# A minibinder for a TetR-type helix-turn-helix protein

The target was an HTH TetR-type domain-containing protein, possibly a single domain of it: MAPTEFATRRRTELFDALVDLFLAEGFAHLTLGDIAARLRCSKSTLYTLAGSKEQLVRAATVHFFRRSTEQVEARVRPITGARQRIVAYLSAVGAELSTASDQFMTDLDAFPPAREIYERNTRIAADRVRDLIDEGVTAGEFRSVHATFAADLTATMMVRIQQGGVRTRTGLDDADAYRELAALLTAGISA

The starting design was a 64-residue minibinder: GLSFEELIELYGKVFDESPEEIIAFYEEKREVVNSNNEDEDDRFTEEYFKEYLEETLADYEAAQ

The predicted pose of the binder on its target:
């Protein structure tokens, strides 16, 4: 392996490991020293990735949602049929969120910079679901009035899930809420 | 062991980076870290950066 390629790969692997650590254990209770020990690197190396623990958390959160979005889109891409793609999208979002521990999600909610990243990602995903529904209307697979309501309902619920409203009212965590939403849409929009 | 300047030269030869690029990276990280940390014990110093360079060289050697 070329030396330049090694250094790039090393940083990528450290970010992946950092994300996995935070998903498994959360981050609020870990010092930079704790993180370095878990990743088998020095604090000096962590400082080359970000200037503080809080900036590491922000960077890892962005990395997690970027990686998750790629996984979700990859799972939807080969699927034909507008209904099946919408259900697959929501199911895949739930699956990605299920990789996060309760501790990570609690820590994320308590830390505004990370919570805002999740919020922004959720709004982008909701717009994507609206696009998938519009594709189905254009393709003649849905009636426009029913599909328009389904799009608005689905997008609204995705934002409400992210904001904690579903957890507060029902006790479902975000991953379970996405699973339930996908199940309702499967039953509700089936021909 | 190697001085700060000698280590930068060695690192640059291994990873095909100029001393100027390596020093610029150090200065950037020093500014970012020191402006974001209140604790004087967490200052990003030449000794910290030498540790990073040495760790990277050691990891590269172990991967050969």
């Amino acid at each position: 392996m070329a030396p330049t390629e090694f250094a790039t790969r090393r940083r990528t692997e450290l970010f992946d490991a950092l994300v996995d650590l935070f998903l498994a254990e959360g981050f609020a209770h870990l010092t930079l020293g704790d993180i370095a020990a878990r990743l088998r690197c020095s604090k000096s190396t962590l400082y080359t990735l970000a200037g503080s623990k809080e900036q590491l958390v922000r960077a890892a959160t962005v990395h997690f949602f970027r990686r998750s979005t790629e996984q979700v889109e990859a799972r939807v891409r080969p699927i034909t049929g507008a209904r099946q793609r919408i259900v697959a999208y929501l199911s895949a979002v739930g699956a990605e969120l299920s990789t996060a521990s309760d501790q990570f999600m609690t820590d994320l909610d308590a830390f505004p910079p990370a919570r805002e990243i999740y919020e922004r990602n959720t709004r982008i995903a909701a717009d994507r679901v609206r696009d998938l529904i519009d594709e189905g209307v254009t393709a003649g697979e849905f009636r426009s009035v029913h599909a328009t309501f389904a799009a608005d309902l689905t997008a609204t619920m995705m934002v409400r899930i992210q904001q904690g409203g579903v957890r507060t009212r029902t006790g479902l965590d975000d991953a379970d809420a996405y699973r339930e939403l996908a199940a309702l849409l499967t039953a509700g929009i089936s021909a | 062991g190697l001085s700060f300047e000698e280590l930068i030269e060695l690192y640059g030869k291994v990873f095909d980076e100029s001393p100027e690029e390596i020093i610029a990276f150090y200065e950037e990280k020093r500014e970012v870290v020191n402006s974001n940390n209140e604790d004087e014990d967490d200052r990003f110093t030449e000794e910290y950066f030498k540790e990073y360079l040495e760790e990277t060289l050691a990891d590269y050697e172990a991967a050969q």

The site comprised two neighbouring parts of the target. Its N-terminal helix presented P3, F6, A7, R10 and R11, while the stretch from C41 to Q55 offered polar side chains, exposed backbone and the ring of Y47. Three binder helices and a loop lay against this surface. All structures and effects described here were predicted by a model, and none was measured experimentally.

Each mutant was made from the current lead, the best design up to that point, and compared with it.

## Across the interface

The first mutant combined F15K, D42E and Y52K. Binder F15 had rested against target P3 and F6, and binder D42 had formed a salt bridge with target K43. Binder Y52 had hydrogen-bonded to target R11 and lain against target T45 and T48. Predicted binding was far weaker, and the model could not place the binder reliably. Replacing aromatic rings with lysines near an arginine-rich helix may have been costly, but no single edit could be blamed.

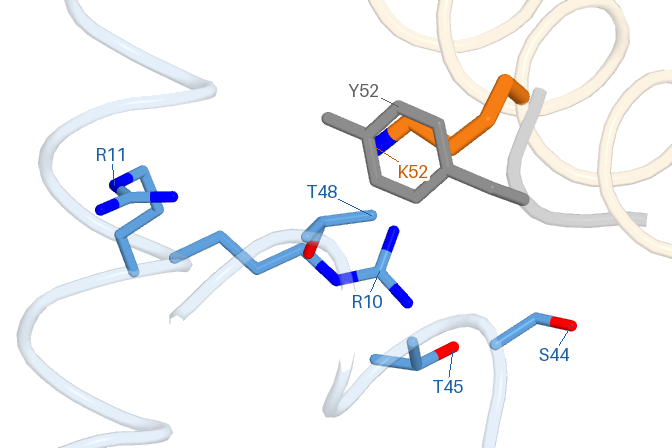
Y52K is shown with target R10, R11, S44, T45 and T48, with the old side chain gray, the new one orange and the target's residues blue. Only one of the repeated predictions is pictured each time, with dashes for its possible hydrogen bonds; only those that persist from model to model count as bonds in the text.

## Facing the target's N-terminal helix

T56D replaced a threonine in binder helix 3 that hydrogen-bonded to target R10. The edit was predicted to be severely deleterious, leaving no dependable model of the complex. Aspartate might seem a natural partner for arginine, but binder E55 and D59 already paired with R10. Another carboxylate probably crowded that negative charge while removing threonine's nonpolar methyl group.

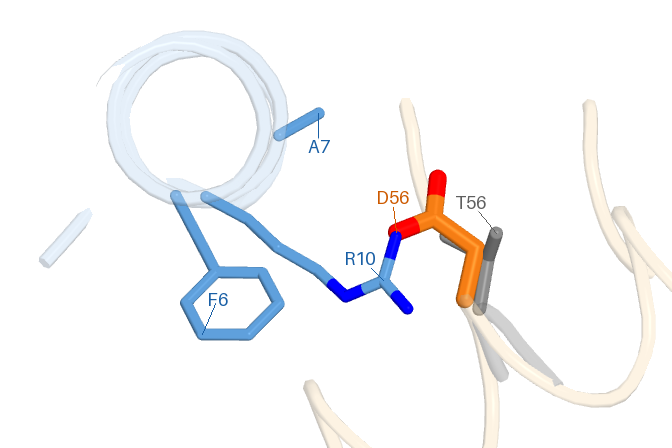
T56D is shown with target F6, A7 and R10.

In binder helix 1, F15I exchanged the ring lying against target P3 and F6 for a branched aliphatic side chain. Predicted binding was essentially unchanged, and the edit was not kept. Isoleucine only grazed target P3, T4, F6 and A7, and binder N36 lost its hydrogen bond to target Q55. However, binder F25 gained contact with target R11, and binder T56 with target F6 and R10, so gains and losses may have cancelled.

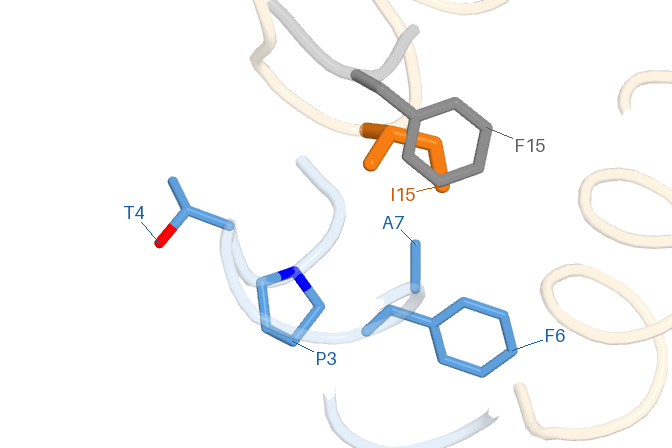
F15I is shown with target P3, T4, F6 and A7.

## Around target S44 to G51

Y48A removed a ring in binder helix 3 that lay against target Y47; the same residue's backbone hydrogen-bonded to target S44. The mutant came out ahead in the prediction and became the current lead. The ring contact disappeared, but the backbone bond survived, and binder E55 and T56 gained packing against target S42 and R10, respectively. Alanine, which is small and favors helices, may have let helix 3 settle more closely.

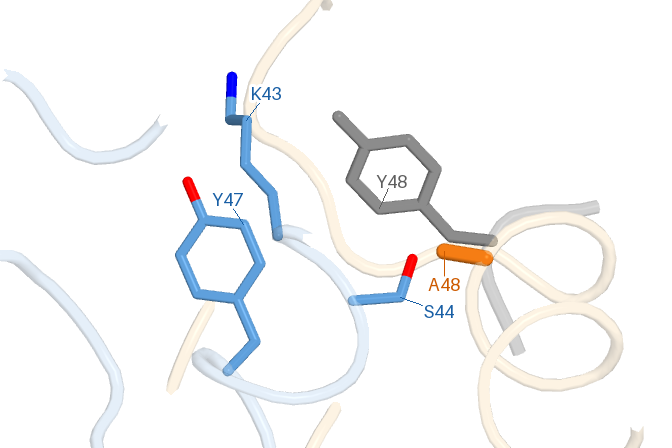
Y48A is shown with target K43, S44 and Y47.

E31A changed a glutamate in binder helix 2 that had no consistent contact with the target. It was predicted to be neutral and was set aside. Alanine made no contact either, suggesting that this position contributed little to recognition.

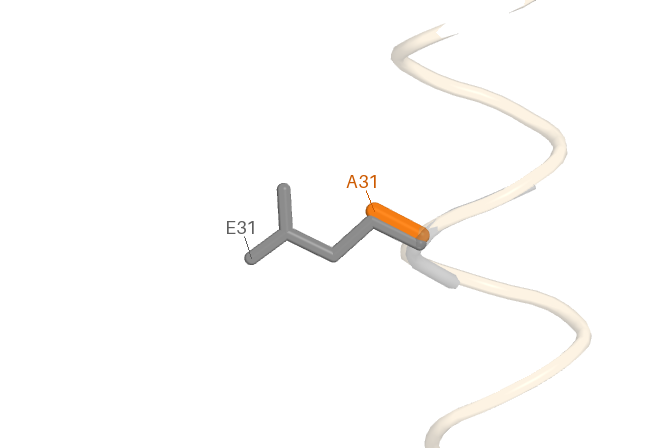
E31A is shown, with no target residue close enough to be drawn.

The next mutant carried K29H, A48S and D59M. Binder K29 had lain against target T48 and hydrogen-bonded to its backbone, while binder A48 had made the backbone bond to target S44. Binder D59 had touched target F6 and formed a salt bridge with target R10. This combination fell far behind in the prediction, and its position on the target became uncertain. Losing the salt bridge was one plausible cause, although the effects of the edits could not be separated.

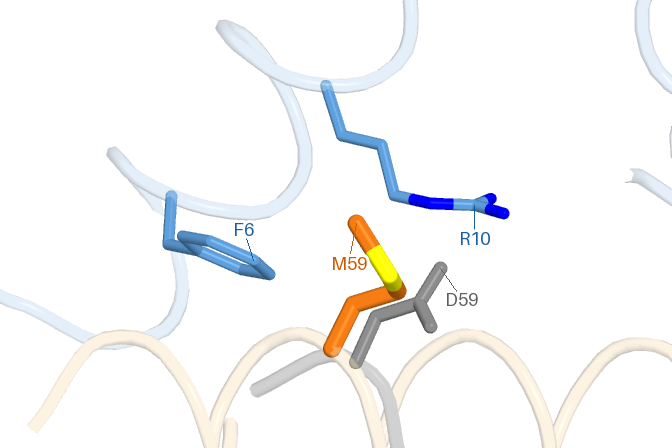
D59M is shown with target F6 and R10.

## The margins and the supporting scaffold

V32I, D39A and K50M were introduced together. Binder V32 only brushed target G51, and neither D39 in the binder's loop nor K50 in its third helix had a lasting target contact. Predicted binding stayed about level, so the current lead was retained. Binder I32 skimmed target G51 and Q55, the other new residues stayed clear, and binder Y52 gained contact with target S44. These peripheral changes apparently added too little to matter.

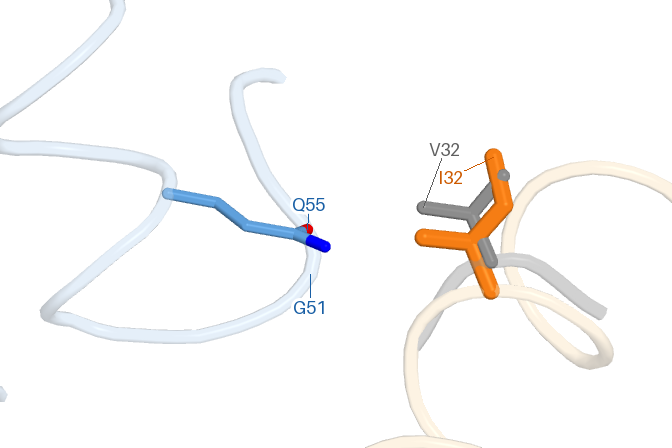
V32I is shown with target G51 and Q55.

I8V shortened a side chain in binder helix 1 that did not engage the target. The prediction showed no appreciable difference, and the edit was not adopted. Valine also remained out of contact, and the fold presumably tolerated the loss of one carbon.

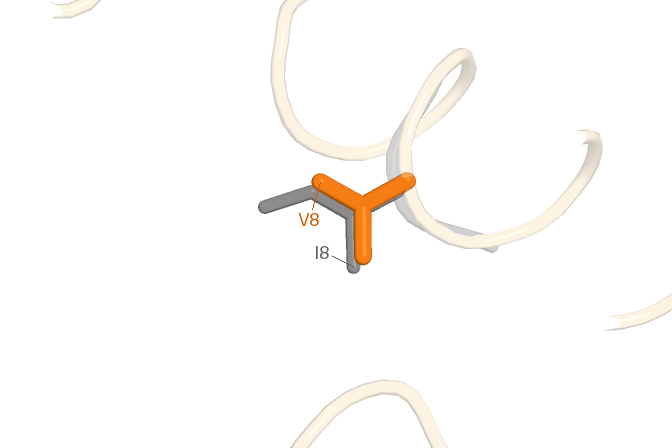
I8V is shown, with no target residue close enough to be drawn.

## Polar contacts at target T48 and R10

K29E reversed the charge of the binder lysine that touched target T48 and hydrogen-bonded to its backbone. Predicted binding was much weaker, with no trustworthy arrangement of the two chains. A carboxylate facing a backbone carbonyl would be unfavorable, so the introduced charge may have mattered more than the missing lysine.

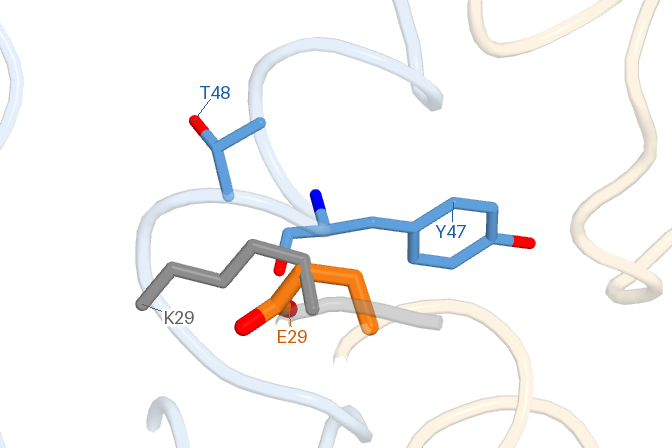
K29E is shown with target Y47 and T48.

T56S removed the methyl group from binder T56, which in the current lead both touched and hydrogen-bonded to target R10. This edit was predicted to be deleterious. Serine lost the hydrogen bond and made only glancing contact with target F6 and R10, while binder E55 lost its packing against target S42. The smaller side chain probably left this space underfilled.

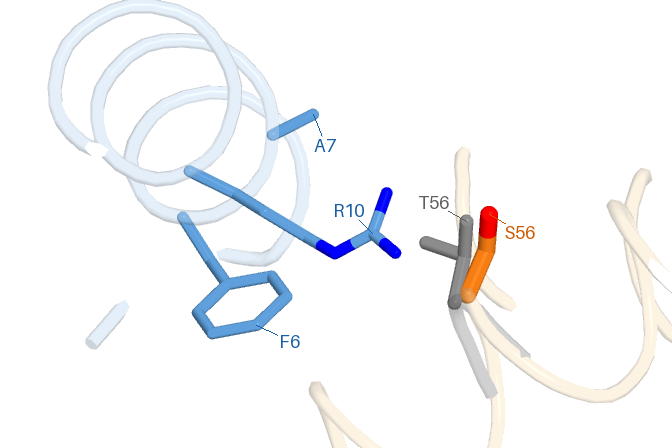
T56S is shown with target F6, A7 and R10.

E55Q replaced a carboxylate with an amide. Binder E55 had formed a salt bridge with target R10, touched target C41 and S42, and hydrogen-bonded to target T45 and to both the backbone and side chain of S42. The mutant came out far behind in the prediction, and no reliable binding geometry emerged. Glutamine has nearly the same shape, so the likely cause was the loss of charge and the exchange of an acceptor oxygen for a donor group.

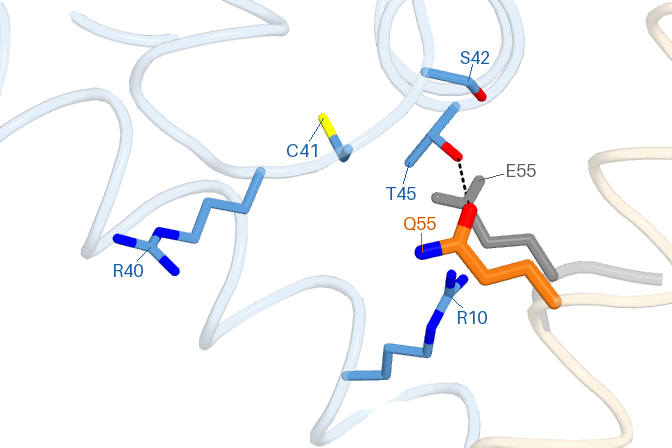
Binder E55Q is shown with target R10, R40, C41, S42 and T45.

## Along binder helix 3

E46L put a hydrophobic side chain in place of a binder glutamate with no persistent target contact. Predicted binding was weaker. Leucine did not reach the target either, yet packing was lost between binder E51, E55 and T56 and target S44, S42 and R10, respectively. The helix may have shifted, though the contacts did not reveal why.

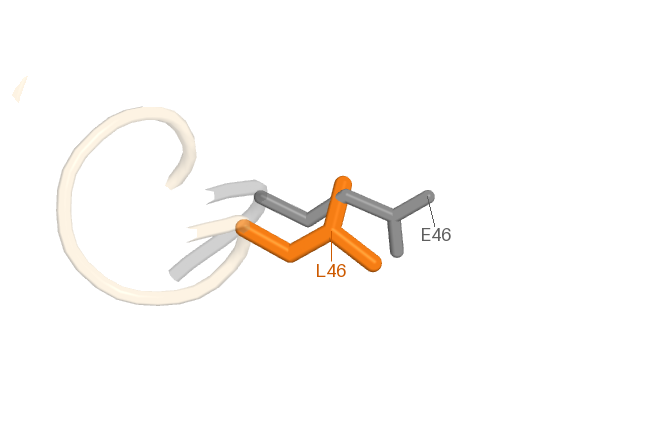
E46L is shown, with no target residue close enough to be drawn.

Y60L replaced the binder tyrosine resting against target P3 and F6. The edit was predicted to be neutral and was not carried forward. Leucine covered the same residues, suggesting that nonpolar bulk sufficed here. Binder V14 gained contact with target P3, while binder F15 and T56 lost packing against target F6 and R10, respectively.

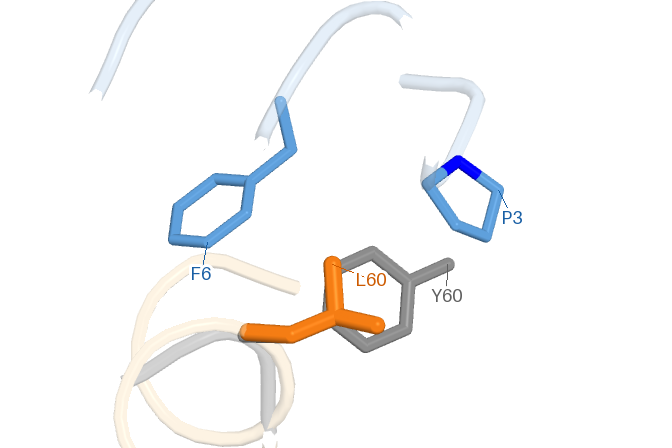
Y60L is shown with target P3 and F6.

T56N offered an amide in place of the binder threonine that touched and hydrogen-bonded to target R10. The mutant came out behind in the prediction. Asparagine kept the hydrogen bond but lost the packing, which implied that nonpolar contact mattered here and that a hydrogen bond alone was insufficient.

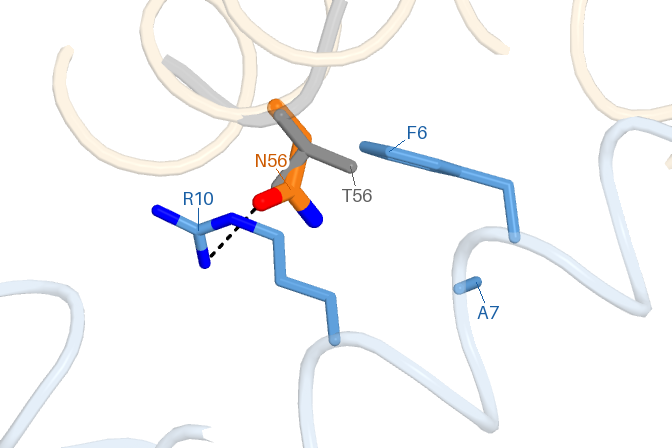
T56N is shown with target F6, A7 and R10.

## Target T48 and the surface from P3 to R10

Another mutant combined I8V, K29V and T56F. Binder I8 had no regular target contact, whereas binder K29 and T56 touched and hydrogen-bonded to target T48 and R10, respectively. Predicted binding was stronger, and all three edits entered the current lead.

Both hydrogen bonds were gone, as was the packing of binder E55 against target S42 and of binder D59 against target F6. Binder V8 stayed out of contact, V29 still lay against target T48, and F56 spanned target F6, A7 and R10. A ring would suit this nonpolar surface and the long arginine side chain. I8V had been neutral alone, which pointed toward K29V, T56F or both, but neither was tested separately.

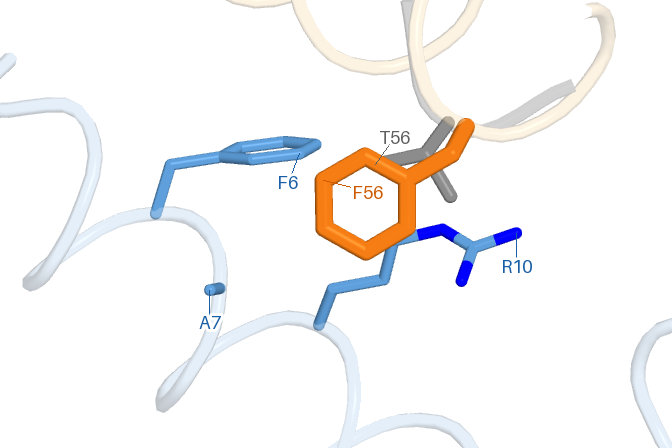
T56F is shown with target F6, A7 and R10.

F15M placed a flexible, unbranched side chain where the binder's ring met target P3 and F6. The edit was predicted to be beneficial and was retained. Methionine kept only the contact with P3, so the contacts did not explain the gain. It may have fitted more easily near the newly introduced binder F56.

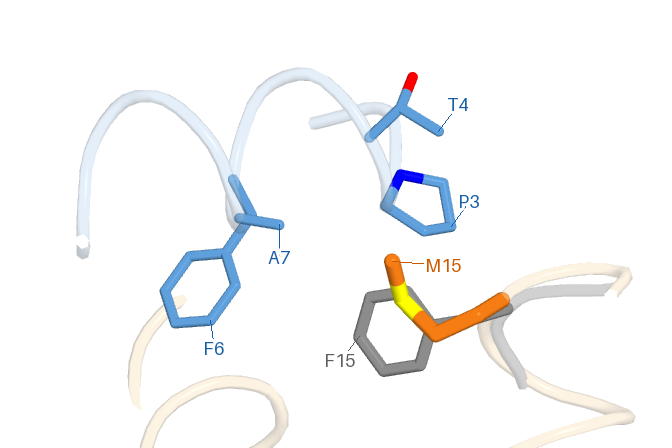
F15M is shown with target P3, T4, F6 and A7.

## The complete interface

The best design overall carried I8V, F15M, K29V, Y48A and T56F: GLSFEELVELYGKVMDESPEEIIAFYEEVREVVNSNNEDEDDRFTEEAFKEYLEEFLADYEAAQ

Its interface was modelled with confidence, and its predicted binding was far stronger than that of the starting design.

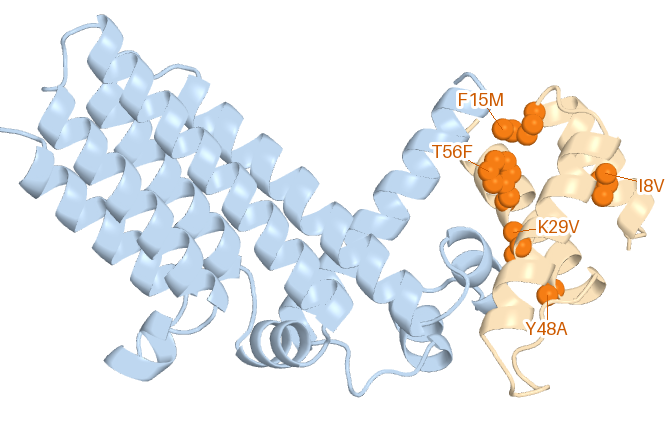
The final complex is shown with the target pale blue, the binder pale orange and the side chains that differ from the start as orange spheres.

The predictions favored a polar anchor flanked by nonpolar packing. Glutamate at binder position 55 linked target R10, S42 and T45, supported by salt bridges from binder D59 to target R10 and binder D42 to target K43. Target P3, F6 and A7 were covered by hydrophobic binder residues: methionine at 15, phenylalanine at 56 and tyrosine at 60, where leucine had also served.

Target T48 was met by binder F25, V29 and Y52, and target Y47 by binder V33 and F44. Alanine was preferred to tyrosine at binder position 48, whose backbone bond to target S44 needed no large side chain. Binder E51, N36 and N37 added hydrogen bonds to target S44, Q55 and the G51 backbone, respectively, though their importance was never tested.

The predictions argued against neutralizing binder E55, placing glutamate at binder position 29, or using aspartate, serine or asparagine at 56. They also disfavored leucine at 46, even though that binder position lay outside the contact surface.